The target was a plasmid stabilization system protein from Gammaproteobacteria.

Target sequence: MRFEYSFAFRDQLHDRFYYLARHIGQIATQELLDSFIAGFEGRVNGHPESTPLCIEAADLGFTTYHDYVDPKLQLRAIYRFSESEGIVYPLLFLSTKQSIRQALIQYCLRQ

Starting nanobody, numbered sequentially along the chain: EVQLVESGGGVVQPGGSLRLSCVASRITSKFSSMAWYRQTPGNQRDWLATINIGGANSYADSVKGRFTVSRDNAKNTVYLQMNSLRPEDTALYYCRDQARDYWGQGTLVTVSS

Here is the predicted structure of the unmutated complex.
């Protein structure tokens, strides 16, 4: 399965790295974030529609966005799947404490 | 921080084969999706192949059946096996960590008589 990560997702991942590295160190942070990405890609690979639809995105008119949550890490990826291209587009990387709606609005304004 | 280093490029005759390697600098890094791209002068980088943790590989139509991606997690290495090479495969070849957007410096492949 091909993945095409958005700039917003990558920026958010880098921002999270800097935040966590100050608290648990660079090595532990790298392992934690690598574990999240591996879990996300492993879940979505071959089964891109197996996760719940993102309700906040549907409320904004985006009815094909999905919400992947790692409950141990309290991290999430908001993504869409293009069936015609066979590509997963991870759009946003967030903690479960962040507002999905606000993050989606900011993402859409930058497009 | 992860650094990616491509190697295995060189000069080969049409119909020949090369195997490219992409080594990640951190031995303890877990792999996410890794991809191979190539670039000719004056053009954008073209996607060629992706290798996922879950095992399923993806290929651009231009290289299906000729190129194969694989990985060796013990060596933190991803490979691109290139067979039946053609002059149009002449390019600078890059590997990419898709989630982090890390790129190597590239390895040059030249296919000529």
């Amino acid at each position: 399965m091909r993945f095409e990560y958005s700039f917003a997702f990558r920026d958010q991942l880098h921002d999270r790295f800097y935040y966590l590295a100050r608290h648990i160190g660079q090595i532990a942070t790298q392992e934690l974030l690598d574990s999240f990405i591996a879990g996300f890609e492993g879940r979505v690979n071959g089964h891109p529609e197996s996760t719940p639809l993102c309700i906040e995105a549907a409320d904004l008119g985006f009815t094909t966005y999905h919400d992947y949550v790692d409950p141990k890490l309290q991290l999430r990826a908001i993504y869409r799947f293009s069936e015609s291209e066979g590509i997963v587009y991870p759009l946003l990387f967030l903690s479960t404490k962040q507002s999905i709606r606000q993050a989606l609005i900011q993402y859409c304004l930058r497009q | 921080e992860v650094q990616l280093v491509e190697s295995g490029g060189g000069v080969v005759q049409p119909g020949g084969s090369l195997r490219l390697s992409c080594v990640a600098s951190r031995i303890t890094s877990k792999f996410s999706s890794m991809a191979w791209y190539r670039q000719t002068p004056g053009n954008q980088r073209d996607w060629l192949a992706t290798i996922n943790i879950g095992g399923a590989n993806s290929y651009a139509d231009s290289v299906k059946g000729r190129f194969t991606v694989s990985r060796d997690n013990a060596k933190n290495t991803v490979y691109l096996q290139m067979n039946s090479l053609r002059p149009e495969d002449t390019a600078l070849y890059y590997c990419r960590d898709q989630a982090r957007d890390y790129w190597g410096q590239g390895t040059l492949v030249t296919v000529s008589s």

All structures and binding outcomes described here are computed predictions, and none came from an assay.

In the first round, the binder was changed by phenylalanine 31 to isoleucine in CDR1 and alanine 99 to leucine in CDR3. Predicted binding improved. The starting design had no reliable pose, but now Leu99 packed against the target's Tyr5, Leu13 and Ile37, while Ile31 made no lasting contact. Leucine plausibly suited this hydrophobic patch, though neither mutation was tried alone. The variant became the template, the design on which further mutations were made.

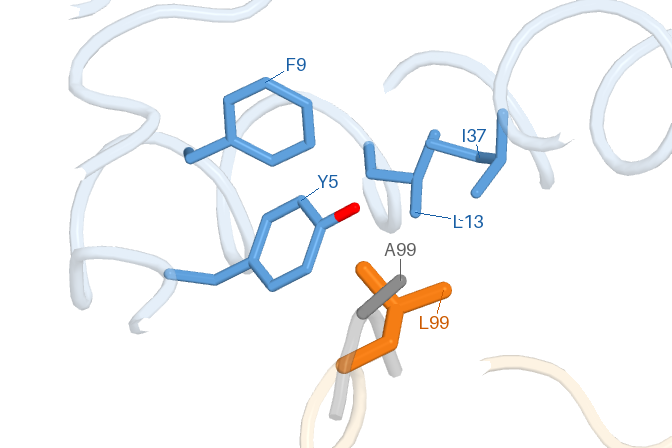
Alanine 99 to leucine, with the old side chain gray, the new one orange, and target residues Tyr5, Phe9, Leu13 and Ile37 blue. These views use one predicted model apiece and draw its polar contacts as dashes; the description keeps to bonds found in a majority of the models.

Given serine 33 to tyrosine, asparagine 52 to glutamate and aspartate 101 to glutamate, the model expected far weaker binding. No convincing pose remained. In the template, Ser33 hydrogen-bonded to the target's Glu41, Asn52 lay against that same residue, and Asp101 formed a salt bridge with the target's Arg10. Crowding or charge repulsion near Glu41 may have contributed.

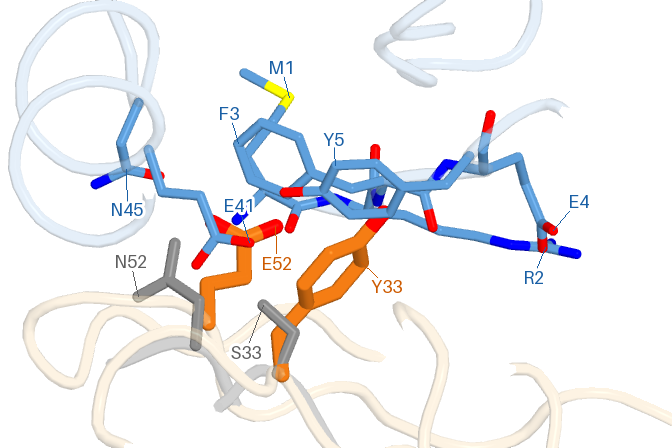
Asparagine 52 to glutamate and serine 33 to tyrosine, overlaid on the template's pose near target Phe3, Tyr5 and Glu41.

Engineered into the template, serine 29 to histidine and leucine 99 to tyrosine left predicted binding about the same. Tyr99 kept leucine's hydrophobic partners and added a hydrogen bond to the target's Asp34, while His29 only grazed the target's Gln30, where serine had packed. The patch evidently had room for a ring, but the template stayed.

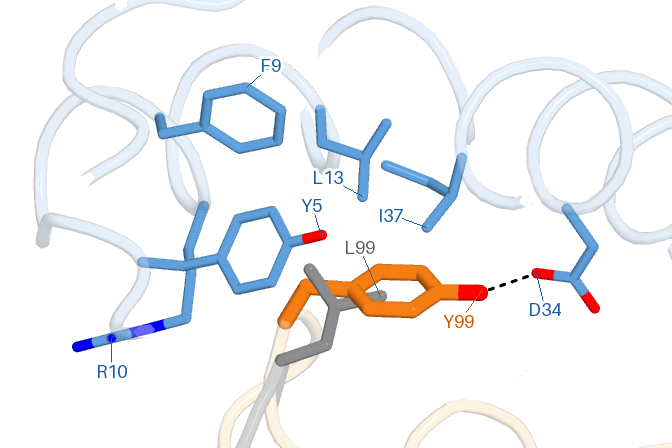
Leucine 99 to tyrosine beside target Tyr5, Leu13, Asp34 and Ile37.

The next round brought serine 33 to glycine and aspartate 101 to tryptophan. Computed binding fell sharply, and the pose became uncertain. Glycine has no hydroxyl to offer the target's Glu41, and tryptophan has no charge to pair with its Arg10, so either loss could have mattered.

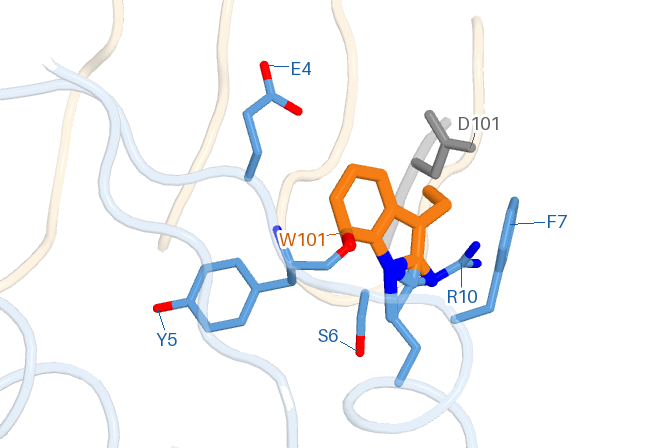
Aspartate 101 to tryptophan near target Glu4, Phe7 and Arg10.

With serine 58 to valine and leucine 99 to glutamate, binding was expected to be greatly diminished. The model could not place the binder reliably. Ser58 had only brushed the target's Met1, so the likelier cause was Glu99, since burying a charge in a hydrophobic patch is costly.

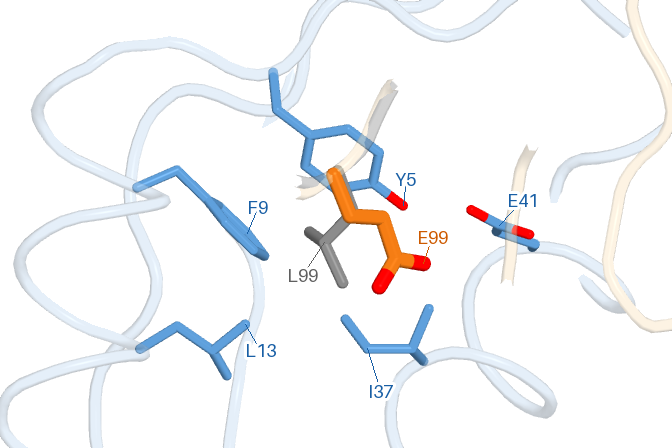
Leucine 99 to glutamate, overlaid on the template's pose among target Tyr5, Leu13 and Ile37.

Together, asparagine 52 to glutamine, isoleucine 53 to glycine and arginine 96 to serine greatly loosened predicted binding. No dependable pose emerged. Ile53 had rested on the target's Ala38, and Arg96 had formed a salt bridge with its Glu4. Removing Arg96 also removed a like charge near the target's Arg10, but any relief was evidently insufficient.

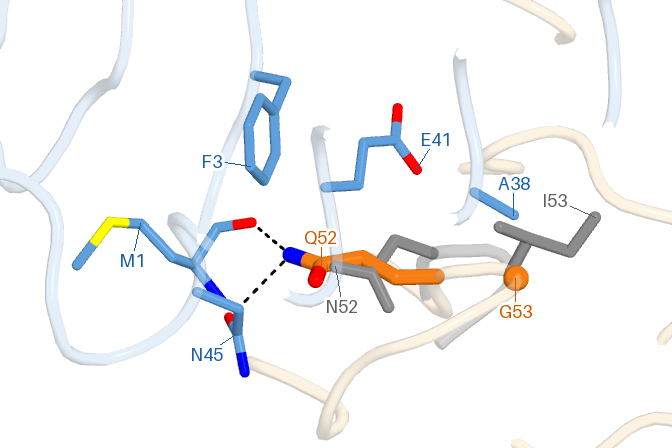
Asparagine 52 to glutamine and isoleucine 53 to glycine near target Phe3, Ala38 and Glu41.

The binder was next changed by threonine 50 to tyrosine, leucine 99 to phenylalanine and arginine 100 to serine. A large predicted impairment followed, with no settled pose. Thr50 had lightly touched the target's Met1 and Arg2, and Arg100 its Arg10, Gln30 and Asp34. Since tyrosine had fitted at 99, ring size alone was an unlikely explanation, and the cause stayed unclear.

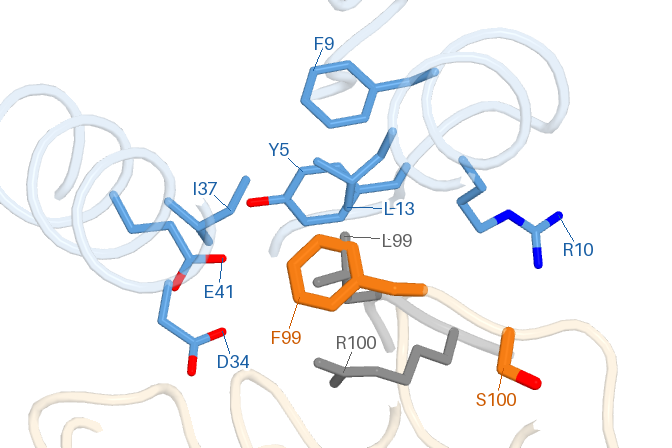
Leucine 99 to phenylalanine and arginine 100 to serine near target Tyr5, Arg10, Leu13 and Ile37.

Given serine 29 to glycine and alanine 56 to glycine, the model expected improved binding. Gly29 merely skimmed the target's Gln30 and Asp34, and Gly56, like alanine, scarcely reached its Asn45. These contacts did not explain the gain, although glycine may have let the loops settle more comfortably. Both mutations entered the template.

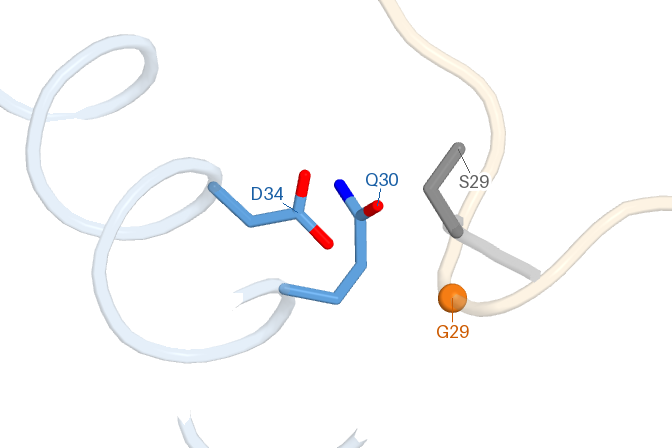
Serine 29 to glycine beside target Gln30 and Asp34.

Introduced into this template, lysine 30 to serine, threonine 50 to isoleucine and glycine 54 to tyrosine greatly weakened modelled binding. The pose was no longer trustworthy. The original residues had only grazed the target, Lys30 at Asp34, Thr50 at Met1 and Arg2, and Gly54 at Ala38. A tyrosine may have lacked room against the helix carrying Ala38.

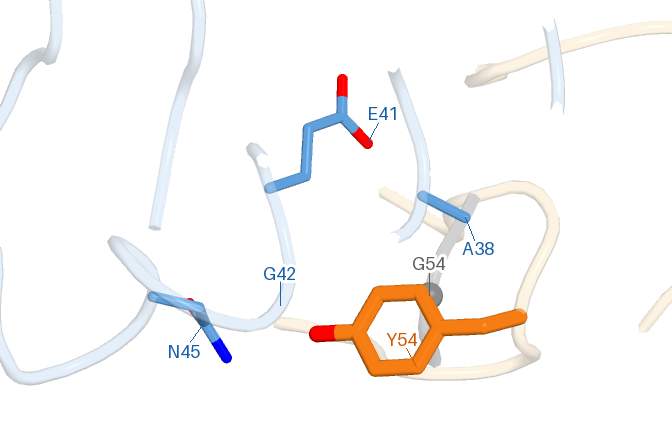
Glycine 54 to tyrosine near target Ala38, Glu41, Gly42 and Asn45.

Another round combined glycine 29 to histidine with asparagine 52 to lysine. Predicted binding dropped steeply, leaving no clear pose. Asn52 had packed against the target's Phe3 and Glu41. Histidine at 29 had been tolerated earlier, which cast more suspicion on the long, charged lysine.

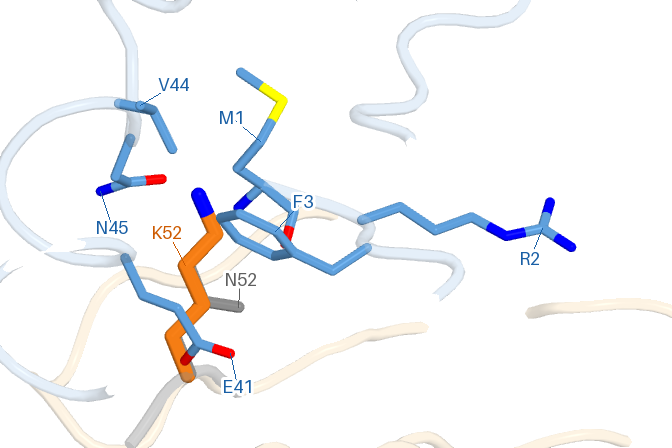
Asparagine 52 to lysine, overlaid on the template's pose near target Met1, Phe3 and Glu41.

With glycine 56 to serine and serine 58 to threonine, the model expected diminished binding. Ser56 remained at the fringe of the target's Asn45, while Thr58 kept serine's packing on the target's Met1 and added a hydrogen bond to its backbone. The contacts gave no reason for the decline, and the added bond did not ensure a better design.

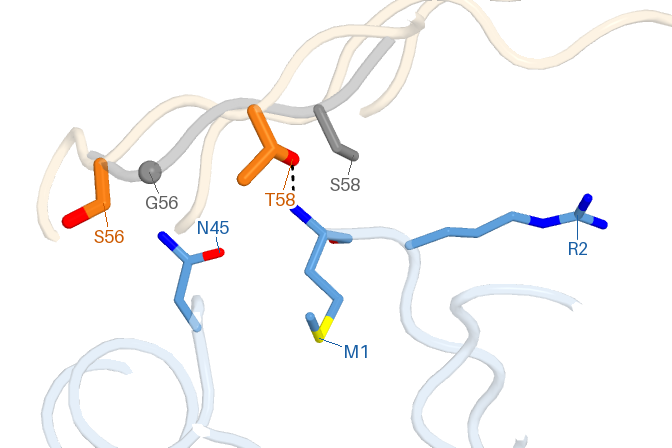
Serine 58 to threonine and glycine 56 to serine near target Met1, Arg2 and Asn45.

Built into the template, serine 58 to aspartate, glutamine 98 to threonine and arginine 100 to tryptophan tightened predicted binding. Asp58 still lay against the target's Met1 and now hydrogen-bonded to the backbone of its Arg2. Where Gln98 had made only glancing contacts, the backbone of Thr98 bonded to the target's Arg10. Trp100 packed on the target's Leu13 and His14, replacing a loosely engaged positive charge near Arg10 with a broad ring that plausibly suited the helix surface.

Elsewhere, the binder's Arg26 gained a hydrogen bond to target Gln30, its Ile27 packed on target Gln26, and its Gly54 backbone bonded to target Glu41. No mutation could be credited alone, and all three were carried forward.

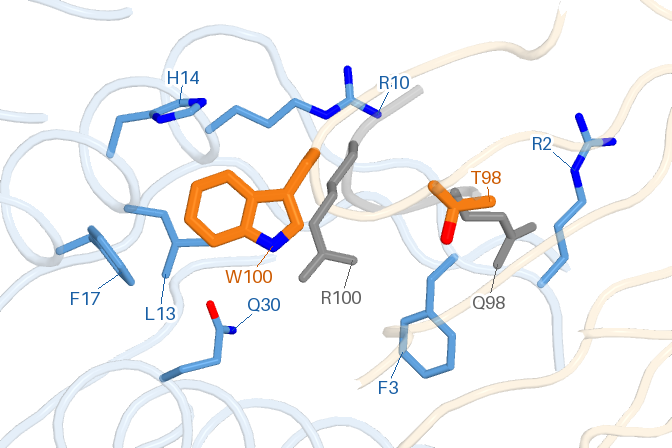
Arginine 100 to tryptophan and glutamine 98 to threonine near target Arg10, Leu13, His14 and Phe17.

The binder then received isoleucine 27 to threonine and serine 33 to histidine. Computed binding was impaired. His33 kept the hydrogen bond to the target's Glu41 and added packing on its Phe3 and Tyr5, but Thr27 lost hold of its Gln26. The bonds from binder Arg26 to target Gln30, and from the backbone of binder residues 98 and 99 to target Arg10, also disappeared, suggesting a shift in how the loops sat.

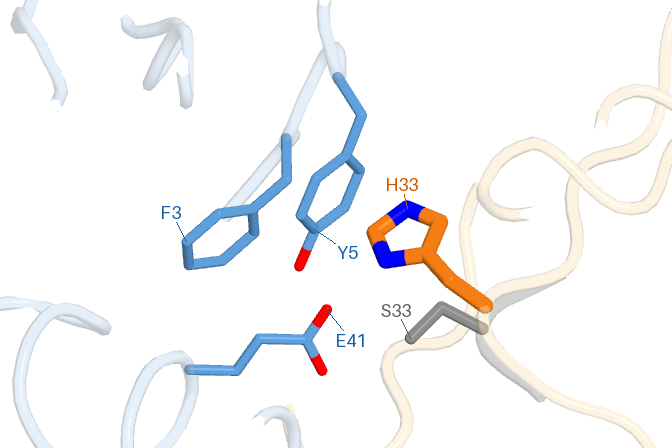
Serine 33 to histidine beside target Phe3, Tyr5 and Glu41.

Given isoleucine 27 to leucine, glycine 56 to lysine and aspartate 58 to glutamate, the model expected much poorer binding. Leu27 hardly reached the target's Gln26, and Lys56 gained nothing at its Asn45. The longer Glu58 bonded to the target backbone at Met1 instead of Arg2. The binder also lost Asn52's packing on Glu41 and Thr98's bond to Arg10, so even conservative substitutions may have disturbed the fit.

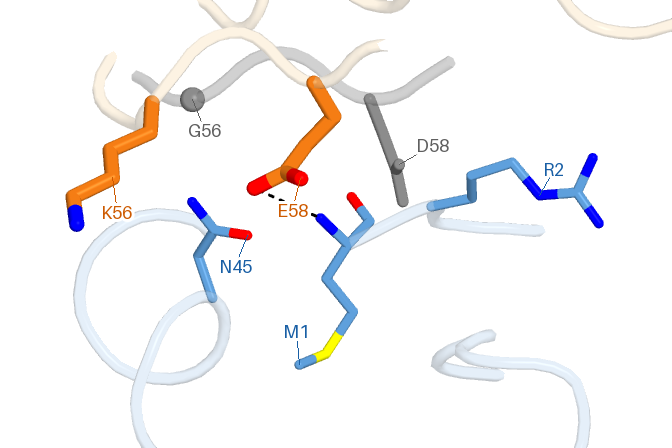
Aspartate 58 to glutamate and glycine 56 to lysine near target Met1, Arg2 and Asn45.

Placed in the template, asparagine 52 to threonine, threonine 98 to leucine and tryptophan 100 to leucine loosened predicted binding. Thr52 still touched the target's Glu41 but lacked asparagine's packing on Phe3 and its bond to the Met1 backbone. Leu98 kept the backbone bond to the target's Arg10 and reached its Tyr5, whereas Leu100, perhaps too small, found no stable contact. The binder's Arg26 and Asp58 lost their hydrogen bonds too.

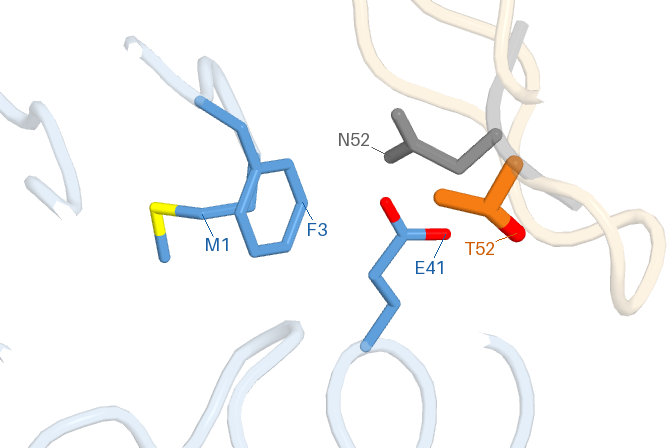
Asparagine 52 to threonine beside target Met1, Phe3 and Glu41.

The binder was changed by asparagine 52 to lysine, arginine 96 to glycine and leucine 99 to glutamine. A severe predicted impairment followed, with no credible pose. Besides altering position 52, this removed the salt-bridge partner of the target's Glu4 and put a polar amide in its hydrophobic patch, either of which could have been costly.

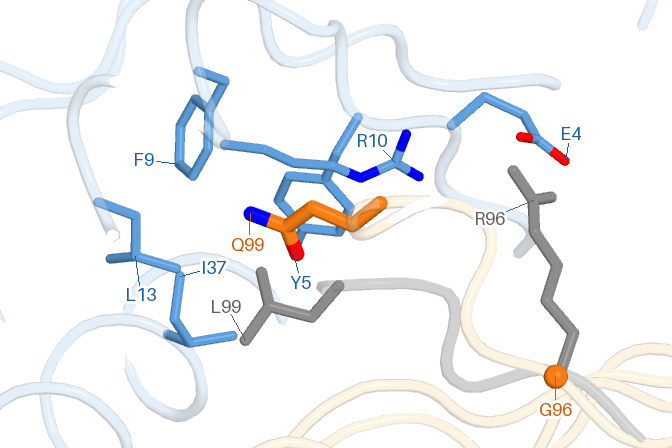
Leucine 99 to glutamine and arginine 96 to glycine, overlaid on the template's pose near target Glu4, Tyr5, Leu13 and Ile37.

With isoleucine 27 to methionine, asparagine 52 to threonine and tryptophan 100 to tyrosine, binding was expected to diminish. Met27 only brushed the target's Gln26, and Thr52 packed on its Phe3 and Glu41 without bonding to Met1. Tyr100 covered the target's Leu13 but not His14, consistent with its smaller ring. Again the binder's Arg26 and Asp58 lost their hydrogen bonds.

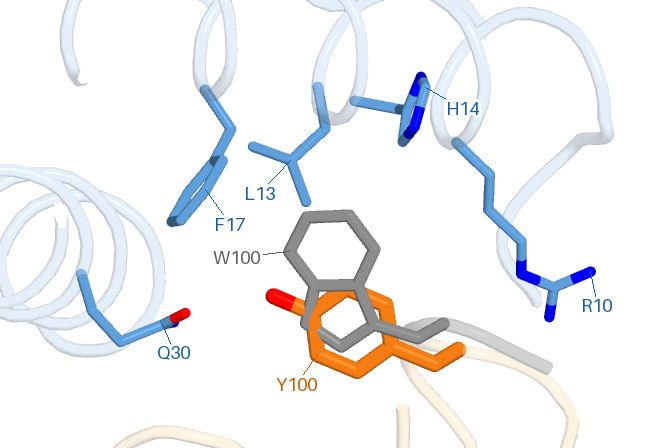
Tryptophan 100 to tyrosine near target Leu13, His14 and Phe17.

Engineered into the template, threonine 50 to aspartate and asparagine 52 to tyrosine greatly loosened modelled binding. Asp50 gained a salt bridge with the target's Arg2, and Tyr52 packed on its Arg2, Phe3 and Glu41, bonding to the backbone at Phe3 instead of Met1. However, the binder's Asp58 lost its contacts and Arg96 lost its salt bridge to Glu4. The new interactions seemed to displace more useful ones.

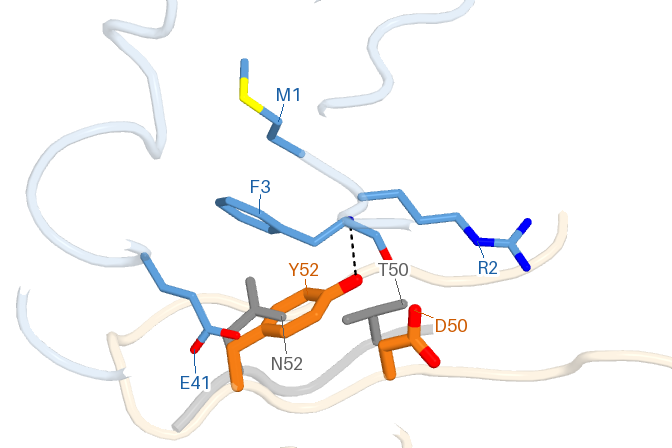
Asparagine 52 to tyrosine and threonine 50 to aspartate near target Met1, Arg2, Phe3 and Glu41.

The binder was then changed by threonine 28 to glutamate and asparagine 52 to lysine. Predicted binding was much weaker. Lys52 kept asparagine's contacts and reached the target's Asn45, so lysine could be accommodated here, though Asp58's bond moved from target Arg2 to Met1. Glu28 only skimmed the target's Ile27 and Gln30, where threonine had packed, and the binder's Arg26 and Ile27 lost their bond and packing, respectively. A loosened CDR1 may account for some of the decline.

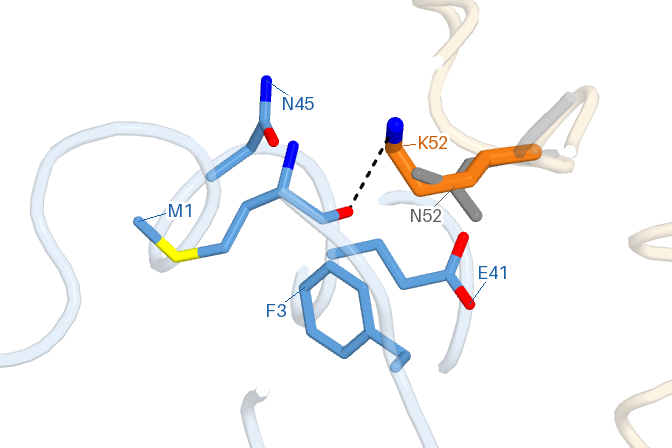
Asparagine 52 to lysine beside target Met1, Phe3, Glu41 and Asn45.

The best design came from the twelfth round and carried Gly29, Ile31, Gly56, Asp58, Thr98, Leu99 and Trp100. It was predicted to bind far better than the start, with moderate confidence in its interface.

Final sequence: EVQLVESGGGVVQPGGSLRLSCVASRITGKISSMAWYRQTPGNQRDWLATINIGGGNDYADSVKGRFTVSRDNAKNTVYLQMNSLRPEDTALYYCRDTLWDYWGQGTLVTVSS

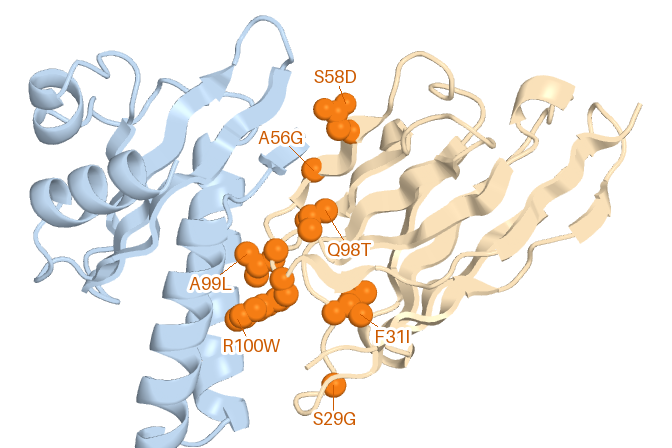
The final complex, with the target pale blue, the binder pale orange, and side chains that differ from the start as orange spheres.

Although mutations were always tried in combination, the predictions favored a recognizable pattern. In CDR3, they favored a largely hydrophobic side chain at 99, leucine or possibly tyrosine, against the target's Tyr5, Leu13 and Ile37, and a broad tryptophan at 100 over its Leu13 and His14. Around these, binder Arg96 paired with target Glu4, while binder Asp101 and the backbone of 98 and 99 held target Arg10.

At the target's N-terminus and Glu41, the predictions favored compact polar residues on the binder: Ser33, Asn52 and Asp58. The binder's Ile53 covered target Ile37 and Ala38, with Gly54 bonding to Glu41, and framework residues Tyr37 and Trp47 met target Glu4 and Arg2. In CDR1, they favored keeping Arg26 and the beta-branched Ile27 and Thr28 against the target's Gln26, Ile27 and Gln30, with glycine at the peripheral positions 29 and 56.

The predictions disfavored designs with glutamate or glutamine at 99, smaller residues at 100, lost salt bridges, bulk at 54, or any tested replacement of Thr50 or Asn52. Above all, they gave little reward for a new contact when established ones were lost elsewhere.